# Mutating a minibinder against a DUF559 domain-containing protein

Target: MRDDPFKQNTPHQLLVKSWIENAGIGTILEEDFGKYVVDIYIPDLLLGIEIDGPYHLKKRDRLRDGYLKESFGIDIWRISDKDIKVSYRGELIDRIMARVKEME

Starting binder, 90 residues: MSRELSKEELRKIIRYSIFYASRAARAGKFEASEEARQRALEAFRKARRRVGRPISAEEVREALRRKFGKFLSDRMIDFIVELFEEEVAR

Folding the sequences together gives this model.
Amino acid sequence: MRDDPFKQNTPHQLLVKSWIENAGIGTILEEDFGKYVVDIYIPDLLLGIEIDGPYHLKKRDRLRDGYLKESFGIDIWRISDKDIKVSYRGELIDRIMARVKEME
Amino acid sequence: MSRELSKEELRKIIRYSIFYASRAARAGKFEASEEARQRALEAFRKARRRVGRPISAEEVREALRRKFGKFLSDRMIDFIVELFEEEVAR
Repeated sequence: MRDDPFKQNTPHQLLVKSWIENAGIGTILEEDFGKYVVDIYIPDLLLGIEIDGPYHLKKRDRLRDGYLKESFGIDIWRISDKDIKVSYRGELIDRIMARVKEME
Repeated sequence: MSRELSKEELRKIIRYSIFYASRAARAGKFEASEEARQRALEAFRKARRRVGRPISAEEVREALRRKFGKFLSDRMIDFIVELFEEEVAR
């Protein structure tokens, strides 16, 4: 199946990307890993961030996350889109910086 | 001067190898996949030039496992090692 040429980045994806990049860490939006596209990929941390909508089915996460980890060595963190607001930024960046330290 | 692959050199090798793996997984992207492959191999070549000696597949595997084994899957480590083996065989 071809990539969708009209795929658009969401406002929440752009916001989270900006928080991470302002902390000095590079990101790639909508990185295509074949079976799955990762919302926000952070190469230096071997990490993807998924922004889940209100009807997300948790049962399918195990297969997706397993594939990304096994085939590419990438961990997935999930954020509910309703939690993405200014007050959440500090928590996310603290978690990101802890991962940076862990990988040092 | 260190005679071993540094953590920073390994990060670049890993980053470009994952990039290559992701491009290889896409149907109809062979030419982009080859460019990604060559970037990963050039990261190997640059590190090897700095180290200044032959680097075996076993050494690469051990370095990846020791410094990044908490994060990388065995399958991804195998993929990277196999890519390096192809470069040495040429």

The site on the target includes a hydrophobic patch around Phe33, Leu46, Phe72 and Met103, bordered by acidic residues such as Glu31, Asp32, Asp44, Glu70 and the C-terminal Glu104. All structures and outcomes here are computational predictions, untested by experiment.

Every mutation is in the binder. Each mutant is built on and compared with the incumbent, the best design so far, which is initially the starting binder.

## F71Y

Q: Suppose F71Y is introduced. What happens to predicted binding?

A: It stays about the same, so the incumbent remains. Phe71, in binder helix 3, packs against the target's Arg99, Glu102 and Met103, and its backbone hydrogen-bonds to Lys69. Tyrosine preserves all this and adds a hydrogen bond to Glu102, with no evident benefit.

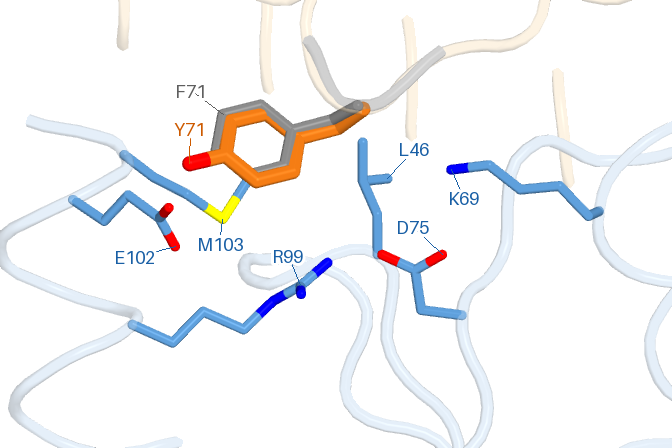
F71Y near the target's Arg99, Glu102 and Met103; in close-ups, old side chains are gray, new ones orange and target residues blue. These views use one predicted model apiece and draw its polar contacts as dashes; the text goes by what most predictions agree on, which may be fewer bonds.

## I18A

Q: In which direction does I18A push predicted binding?

A: Sharply downward. Ile18, in binder helix 1, rests against the target's Phe72. With alanine, no reliable binding arrangement emerges, probably because a methyl group cannot cover that hydrophobic surface.

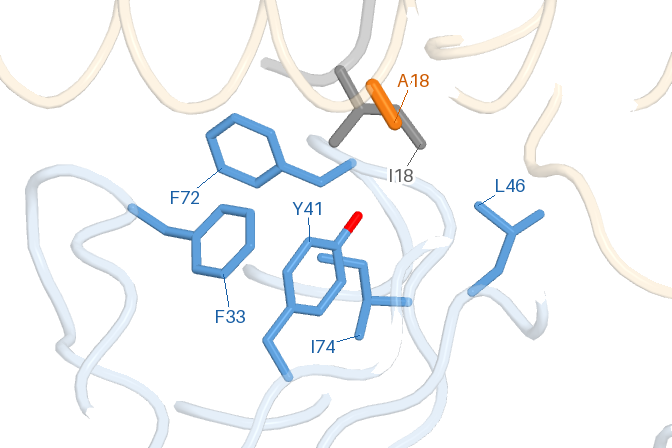
I18A with the target's Leu46, Phe72 and Ile74.

## F71D

Q: How does F71D alter modelled recognition of the target?

A: Recognition becomes far worse, and the binder cannot be placed with confidence. Aspartate removes the ring lying against the target's Met103 and would bring negative charge near Glu102. Both plausibly hurt, given that neutral, aromatic tyrosine is tolerated.

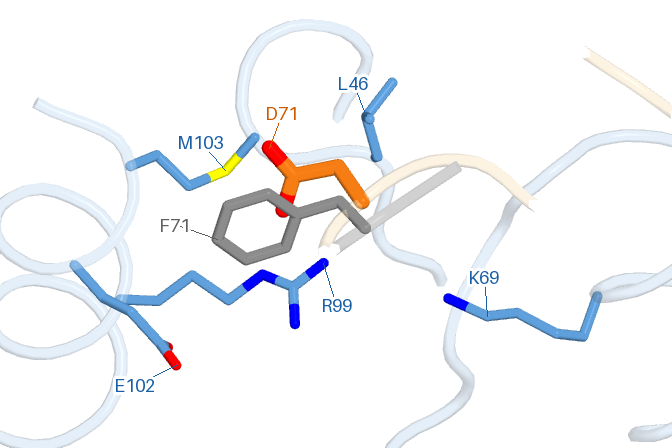
F71D overlaid on the incumbent's pose, near the target's Arg99, Glu102 and Met103.

## S22E and K70N

Q: How do S22E and K70N change predicted affinity?

A: They probably lower it greatly, leaving the complex uncertain. Ser22, in binder helix 1, sits against the target's Phe33, while Lys70, in helix 3, only grazes the target's Glu102. Glutamate may fit poorly beside an aromatic ring and acidic neighbours, but the mutations' effects cannot be separated.

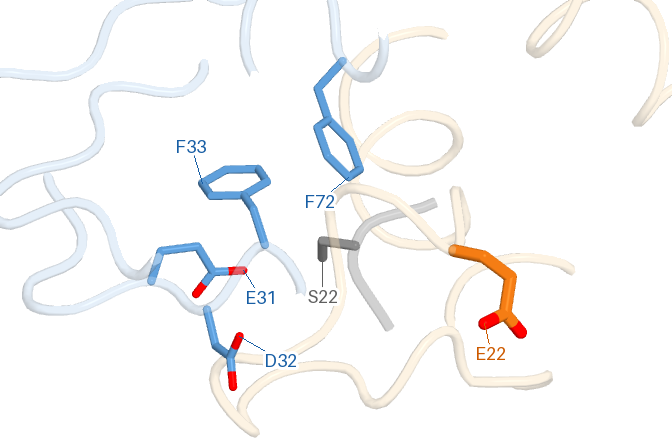
S22E overlaid on the incumbent's pose, beside the target's Glu31, Asp32 and Phe33.

## R23I and S73A

Q: Is the R23I/S73A mutant predicted to be a stronger or weaker binder than the incumbent?

A: A much weaker one. Arg23, in binder helix 1, forms a salt bridge with the target's Glu31, whereas isoleucine finds no lasting contact. The binder's loop residue Ser73 hydrogen-bonds to the backbone of the target's Lys69 and Glu70, which alanine, lacking a hydroxyl, merely brushes. Either loss could contribute.

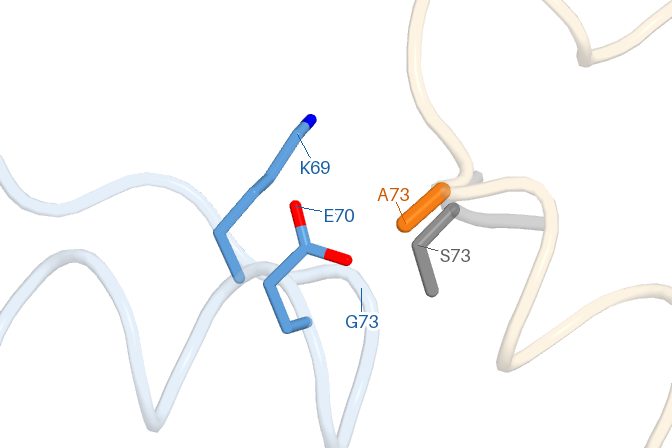
S73A with the target's Lys69, Glu70 and Gly73.

## S22V and R26M

Q: Do S22V and R26M reduce the binder's predicted affinity?

A: Yes, it seems to fall steeply, and no dependable pose appears. The binder's loop residue Arg26 holds the target's Asp32 through packing, a salt bridge and a hydrogen bond to its backbone. Methionine cannot supply that charge, and branched valine may crowd the target's Phe33. Their shares of the loss are unknown.

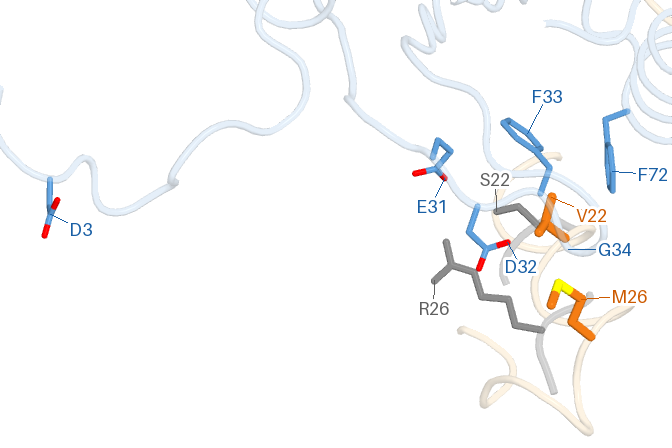
S22V and R26M near the target's Asp32 and Phe33.

## I18V

Q: What happens to computed binding with I18V?

A: It decreases. The binder's Ile18 packs against the target's Phe72, but valine, one carbon smaller, only skims that ring and nearby Phe33, Tyr41, Leu46 and Ile74. Alongside the larger loss with alanine, this suggests that the position needs hydrophobic bulk.

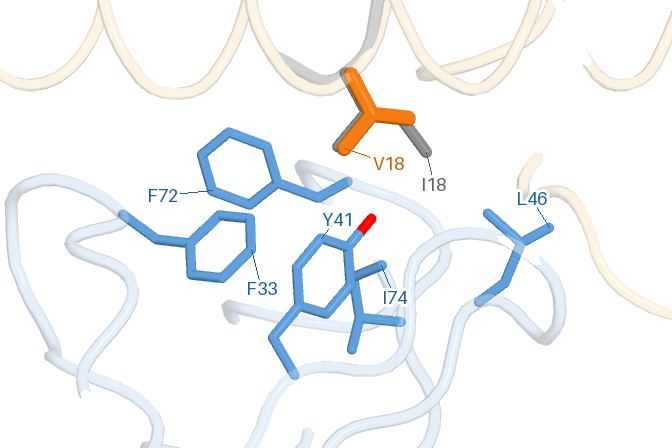
I18V among the target's Phe33, Tyr41, Leu46, Phe72 and Ile74.

## R23T and M76Q

Q: Which way do R23T and M76Q push predicted binding?

A: Far downward, with no convincing complex. Threonine cannot reproduce Arg23's salt bridge to the target's Glu31. Met76, in binder helix 4, lies against the target's Phe72, where glutamine would put a polar amide on a nonpolar surface. Either change, or both, may be responsible.

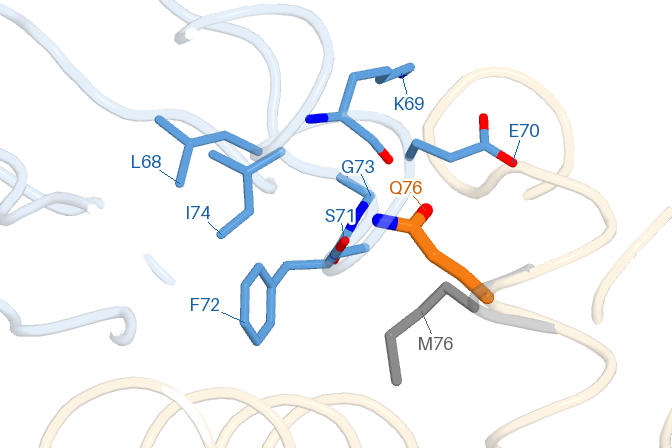
M76Q overlaid on the incumbent's pose, near the target's Phe72 and Ile74.

## S22N

Q: How does S22N affect modelled recognition?

A: Recognition worsens greatly, and the binder's placement becomes uncertain. Here position 22 changes alone. Serine nestles against the target's Phe33, and asparagine's failure to replace it suggests little room for anything larger, consistent with the mutants carrying glutamate or valine.

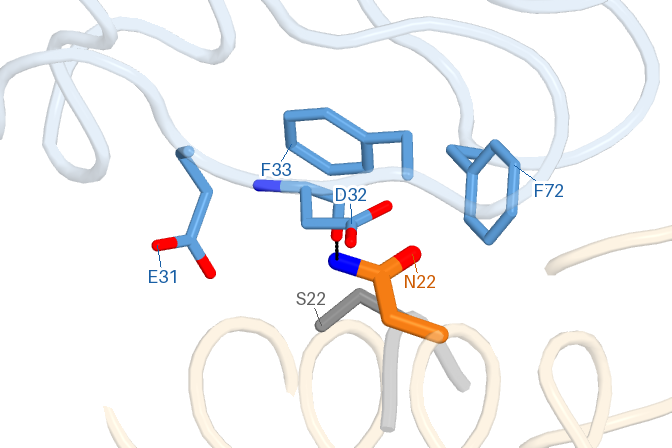
S22N beside the target's Asp32, Phe33 and Phe72.

## S22H and A25M

Q: What do S22H and A25M do to predicted affinity?

A: They probably lower it drastically, and no trustworthy pose is found. The binder's Ser22 meets the target's Phe33, while Ala25, also in helix 1, lightly touches Phe33, Gly34 and Phe72. Enlarging both may keep the helix from seating, though neither mutation can be blamed individually.

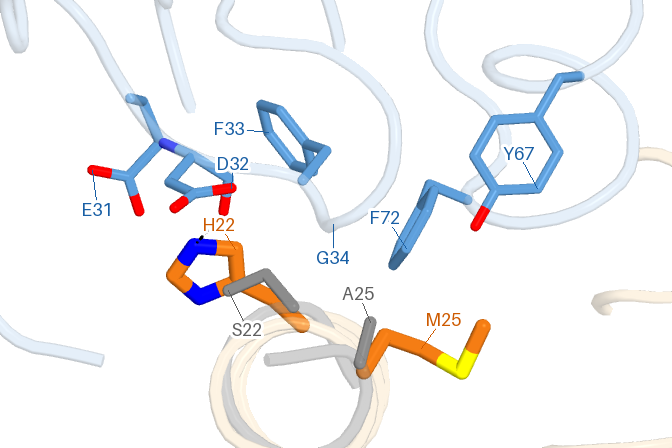
S22H and A25M near the target's Phe33, Gly34 and Phe72.

## F68A

Q: Is F68A expected to bind more strongly or more weakly than the incumbent?

A: Much more weakly, without a well-defined complex. Phe68, in binder helix 3, packs against the target's Met103. Aromatic rings suit methionine's flexible, sulfur-containing side chain, and alanine presumably leaves a gap there.

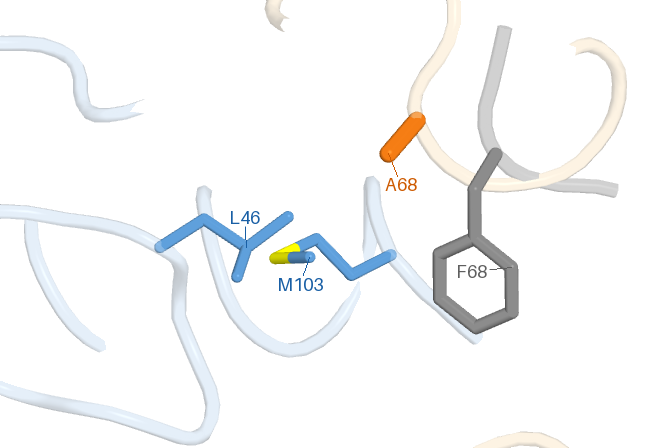
F68A overlaid on the incumbent's pose, with the target's Leu46 and Met103.

## K7R and R26G

Q: Do K7R and R26G reduce computed affinity?

A: Yes, it seems to decrease. Arg7, in binder helix 1, keeps lysine's packing on the target's Glu104 and its hydrogen bonds to the Met103 and Glu104 backbone. Gly26 gives up the hold on the target's Asp32 and just grazes Gly34, making it the likelier cause, though it is not tested alone. New contacts from the binder's Arg11 to Asp44 and Arg23 to the Asp32 backbone do not make up the difference.

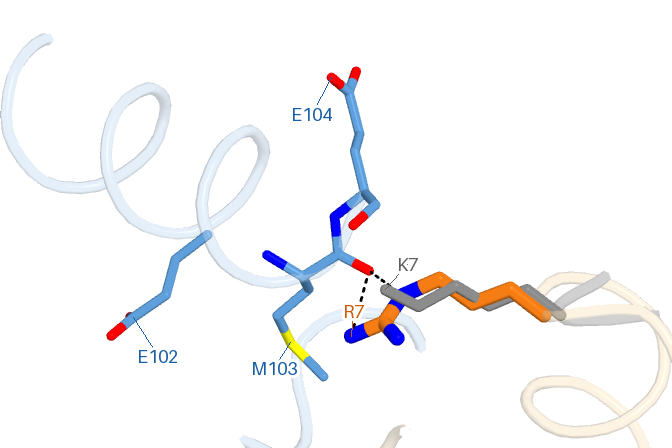
K7R with the target's Met103 and Glu104.

## K7E

Q: Suppose K7E is introduced. What happens to predicted binding?

A: It drops sharply, and the model cannot settle on a pose. The binder's Lys7 reaches the target's acidic C-terminus at Glu104. Reversing its charge probably creates repulsion there.

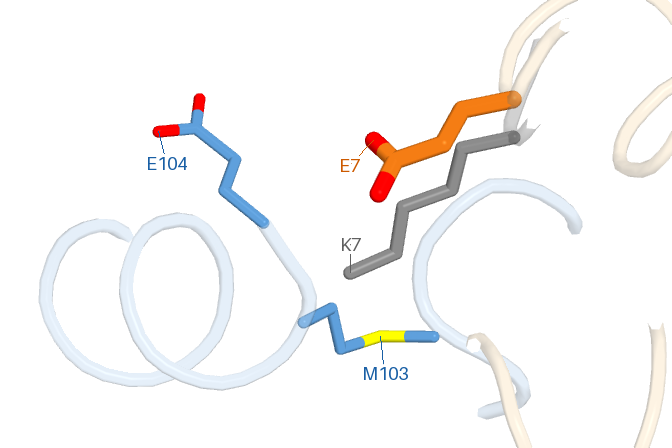
K7E beside the target's Met103 and Glu104.

## A25G and F71I

Q: In which direction do A25G and F71I push modelled binding?

A: Downward. Gly25 loses alanine's light contacts and may loosen binder helix 1. Ile71 keeps the backbone hydrogen bond to the target's Lys69 and packs on Leu46 and Met103, but no longer on Arg99 or Glu102.

Elsewhere, the binder's Phe19 gains packing on the target's Ile28 and Pro43, and Ser22 on Phe72, while Arg26 stops packing on Asp32. An aromatic ring may suit position 71 better, but the glycine clouds that inference.

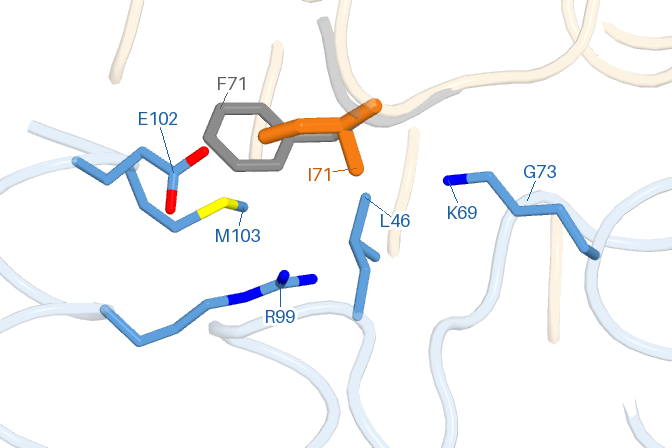
F71I with the target's Leu46, Arg99, Glu102 and Met103.

## K7L and S33A

Q: How do K7L and S33A alter predicted recognition?

A: Recognition improves, and this mutant becomes the incumbent. Leu7 still packs against the target's Glu104 but forgoes lysine's hydrogen bonds, so positive charge appears unnecessary here. Position 33, in binder helix 2, has no persistent target contact before or after, though alanine may steady the helix. The binder's Phe19 also gains packing on the target's Ile28. These contacts do not establish which mutation helps.

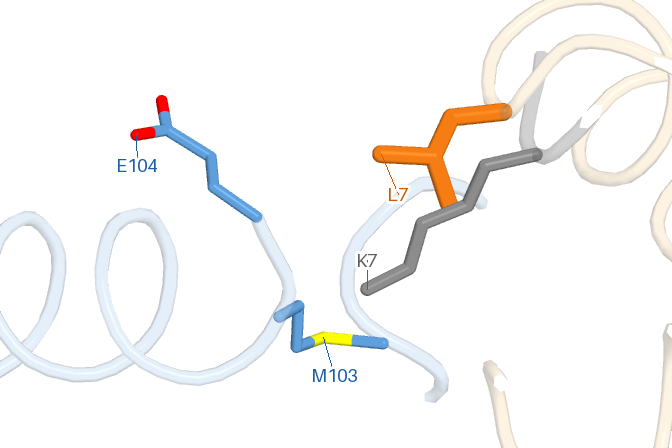
K7L beside the target's Met103 and Glu104.

## R75E

Q: How does R75E change expected affinity?

A: It probably lowers it greatly. Arg75, in binder helix 4, lies against the target's Glu70. Glutamate still packs there but brings two negative charges together, so repulsion is the likely explanation.

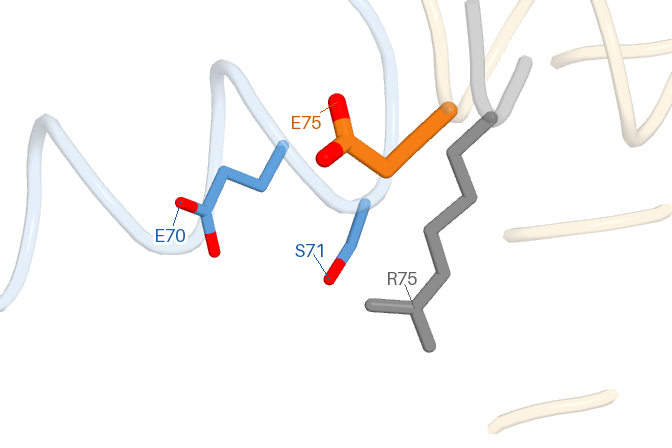
R75E with the target's Glu70 and Ser71.

## F19L and S73A

Q: Is the F19L/S73A mutant predicted to be stronger or weaker than the incumbent?

A: Far weaker. Phe19, in binder helix 1, packs against the target's Ile28 and Tyr41, whereas leucine only brushes Glu31. Ala73 retains packing on the target's Glu70 but loses the hydrogen bond to its backbone. The binder's Arg11 also loses its hydrogen bond to Met103, and Arg15 its salt bridge to Asp44. Both mutants containing S73A fare badly, but neither isolates it.

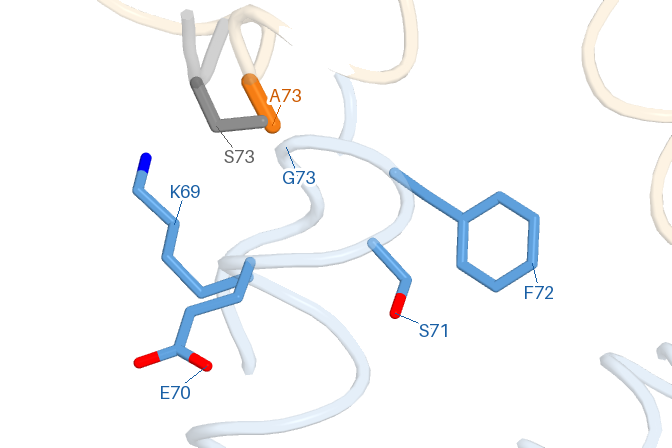
S73A with the target's Lys69, Glu70 and Ser71.

## R15V

Q: Does R15V reduce predicted affinity?

A: No, affinity seems to increase, and the mutation is carried forward. Valine, in binder helix 1, keeps arginine's packing on the target's Pro43 but gives up the salt bridge to Asp44. The binder's Arg23 also loses its salt bridge to Glu31.

In exchange, the binder's Arg11 now packs on the target's Asp44, Ile14 on Leu46, and Ile18 on Ile74. The smaller side chain may let the helix settle closer to the hydrophobic patch.

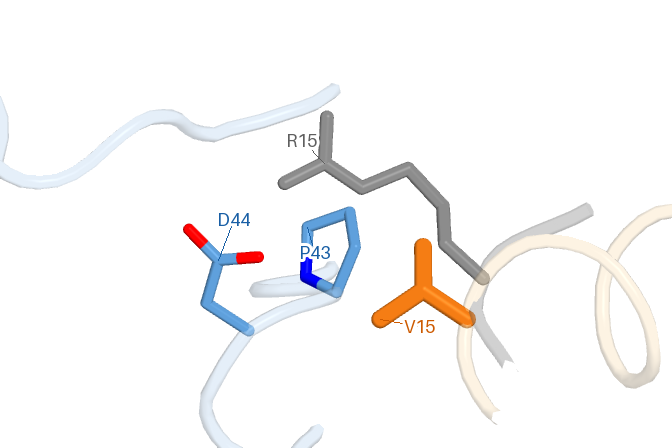
R15V with the target's Pro43 and Asp44.

## The best design

The best design carries K7L, R15V and S33A. It is predicted to bind far better than the starting binder, with a confidently modelled interface.

Final binder: MSRELSLEELRKIIVYSIFYASRAARAGKFEAAEEARQRALEAFRKARRRVGRPISAEEVREALRRKFGKFLSDRMIDFIVELFEEEVAR

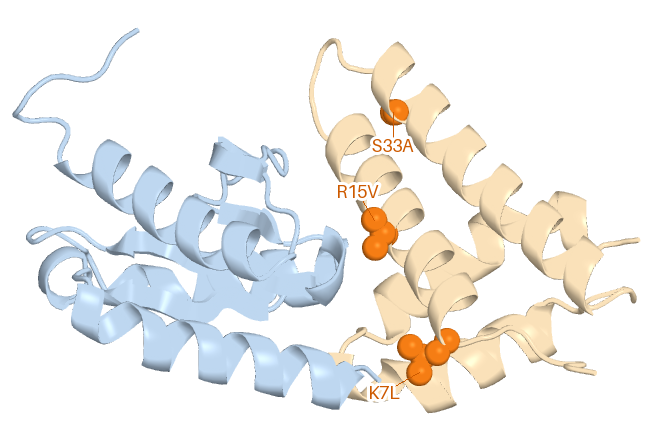
The final complex, with the target pale blue, the binder pale orange and the mutated side chains as orange spheres.

## What this target wants

The predictions favor a well-filled hydrophobic centre. The binder's Ile18, Ala21 and Met76 cover the target's Phe72, while Ile14 and Leu72 meet Leu46, and Phe19 spans Ile28, Tyr41 and Pro43. Against the target's Met103, they favor Phe68 and an aromatic residue, phenylalanine or tyrosine, at binder position 71. Small serine suits position 22, beside the target's Phe33.

At the rim, they support keeping the binder's Arg26 by Asp32, and Ser73 and Arg75 by Glu70, although the evidence for positions 26 and 73 comes from paired mutations. Not every salt bridge is needed: valine beats arginine at position 15, and the best design has an uncharged leucine at 7.

The changes to avoid, by these predictions, are shrinking binder positions 18 or 68, enlarging 22, and placing acidic side chains at 7, 71 or 75, next to the target's own glutamates.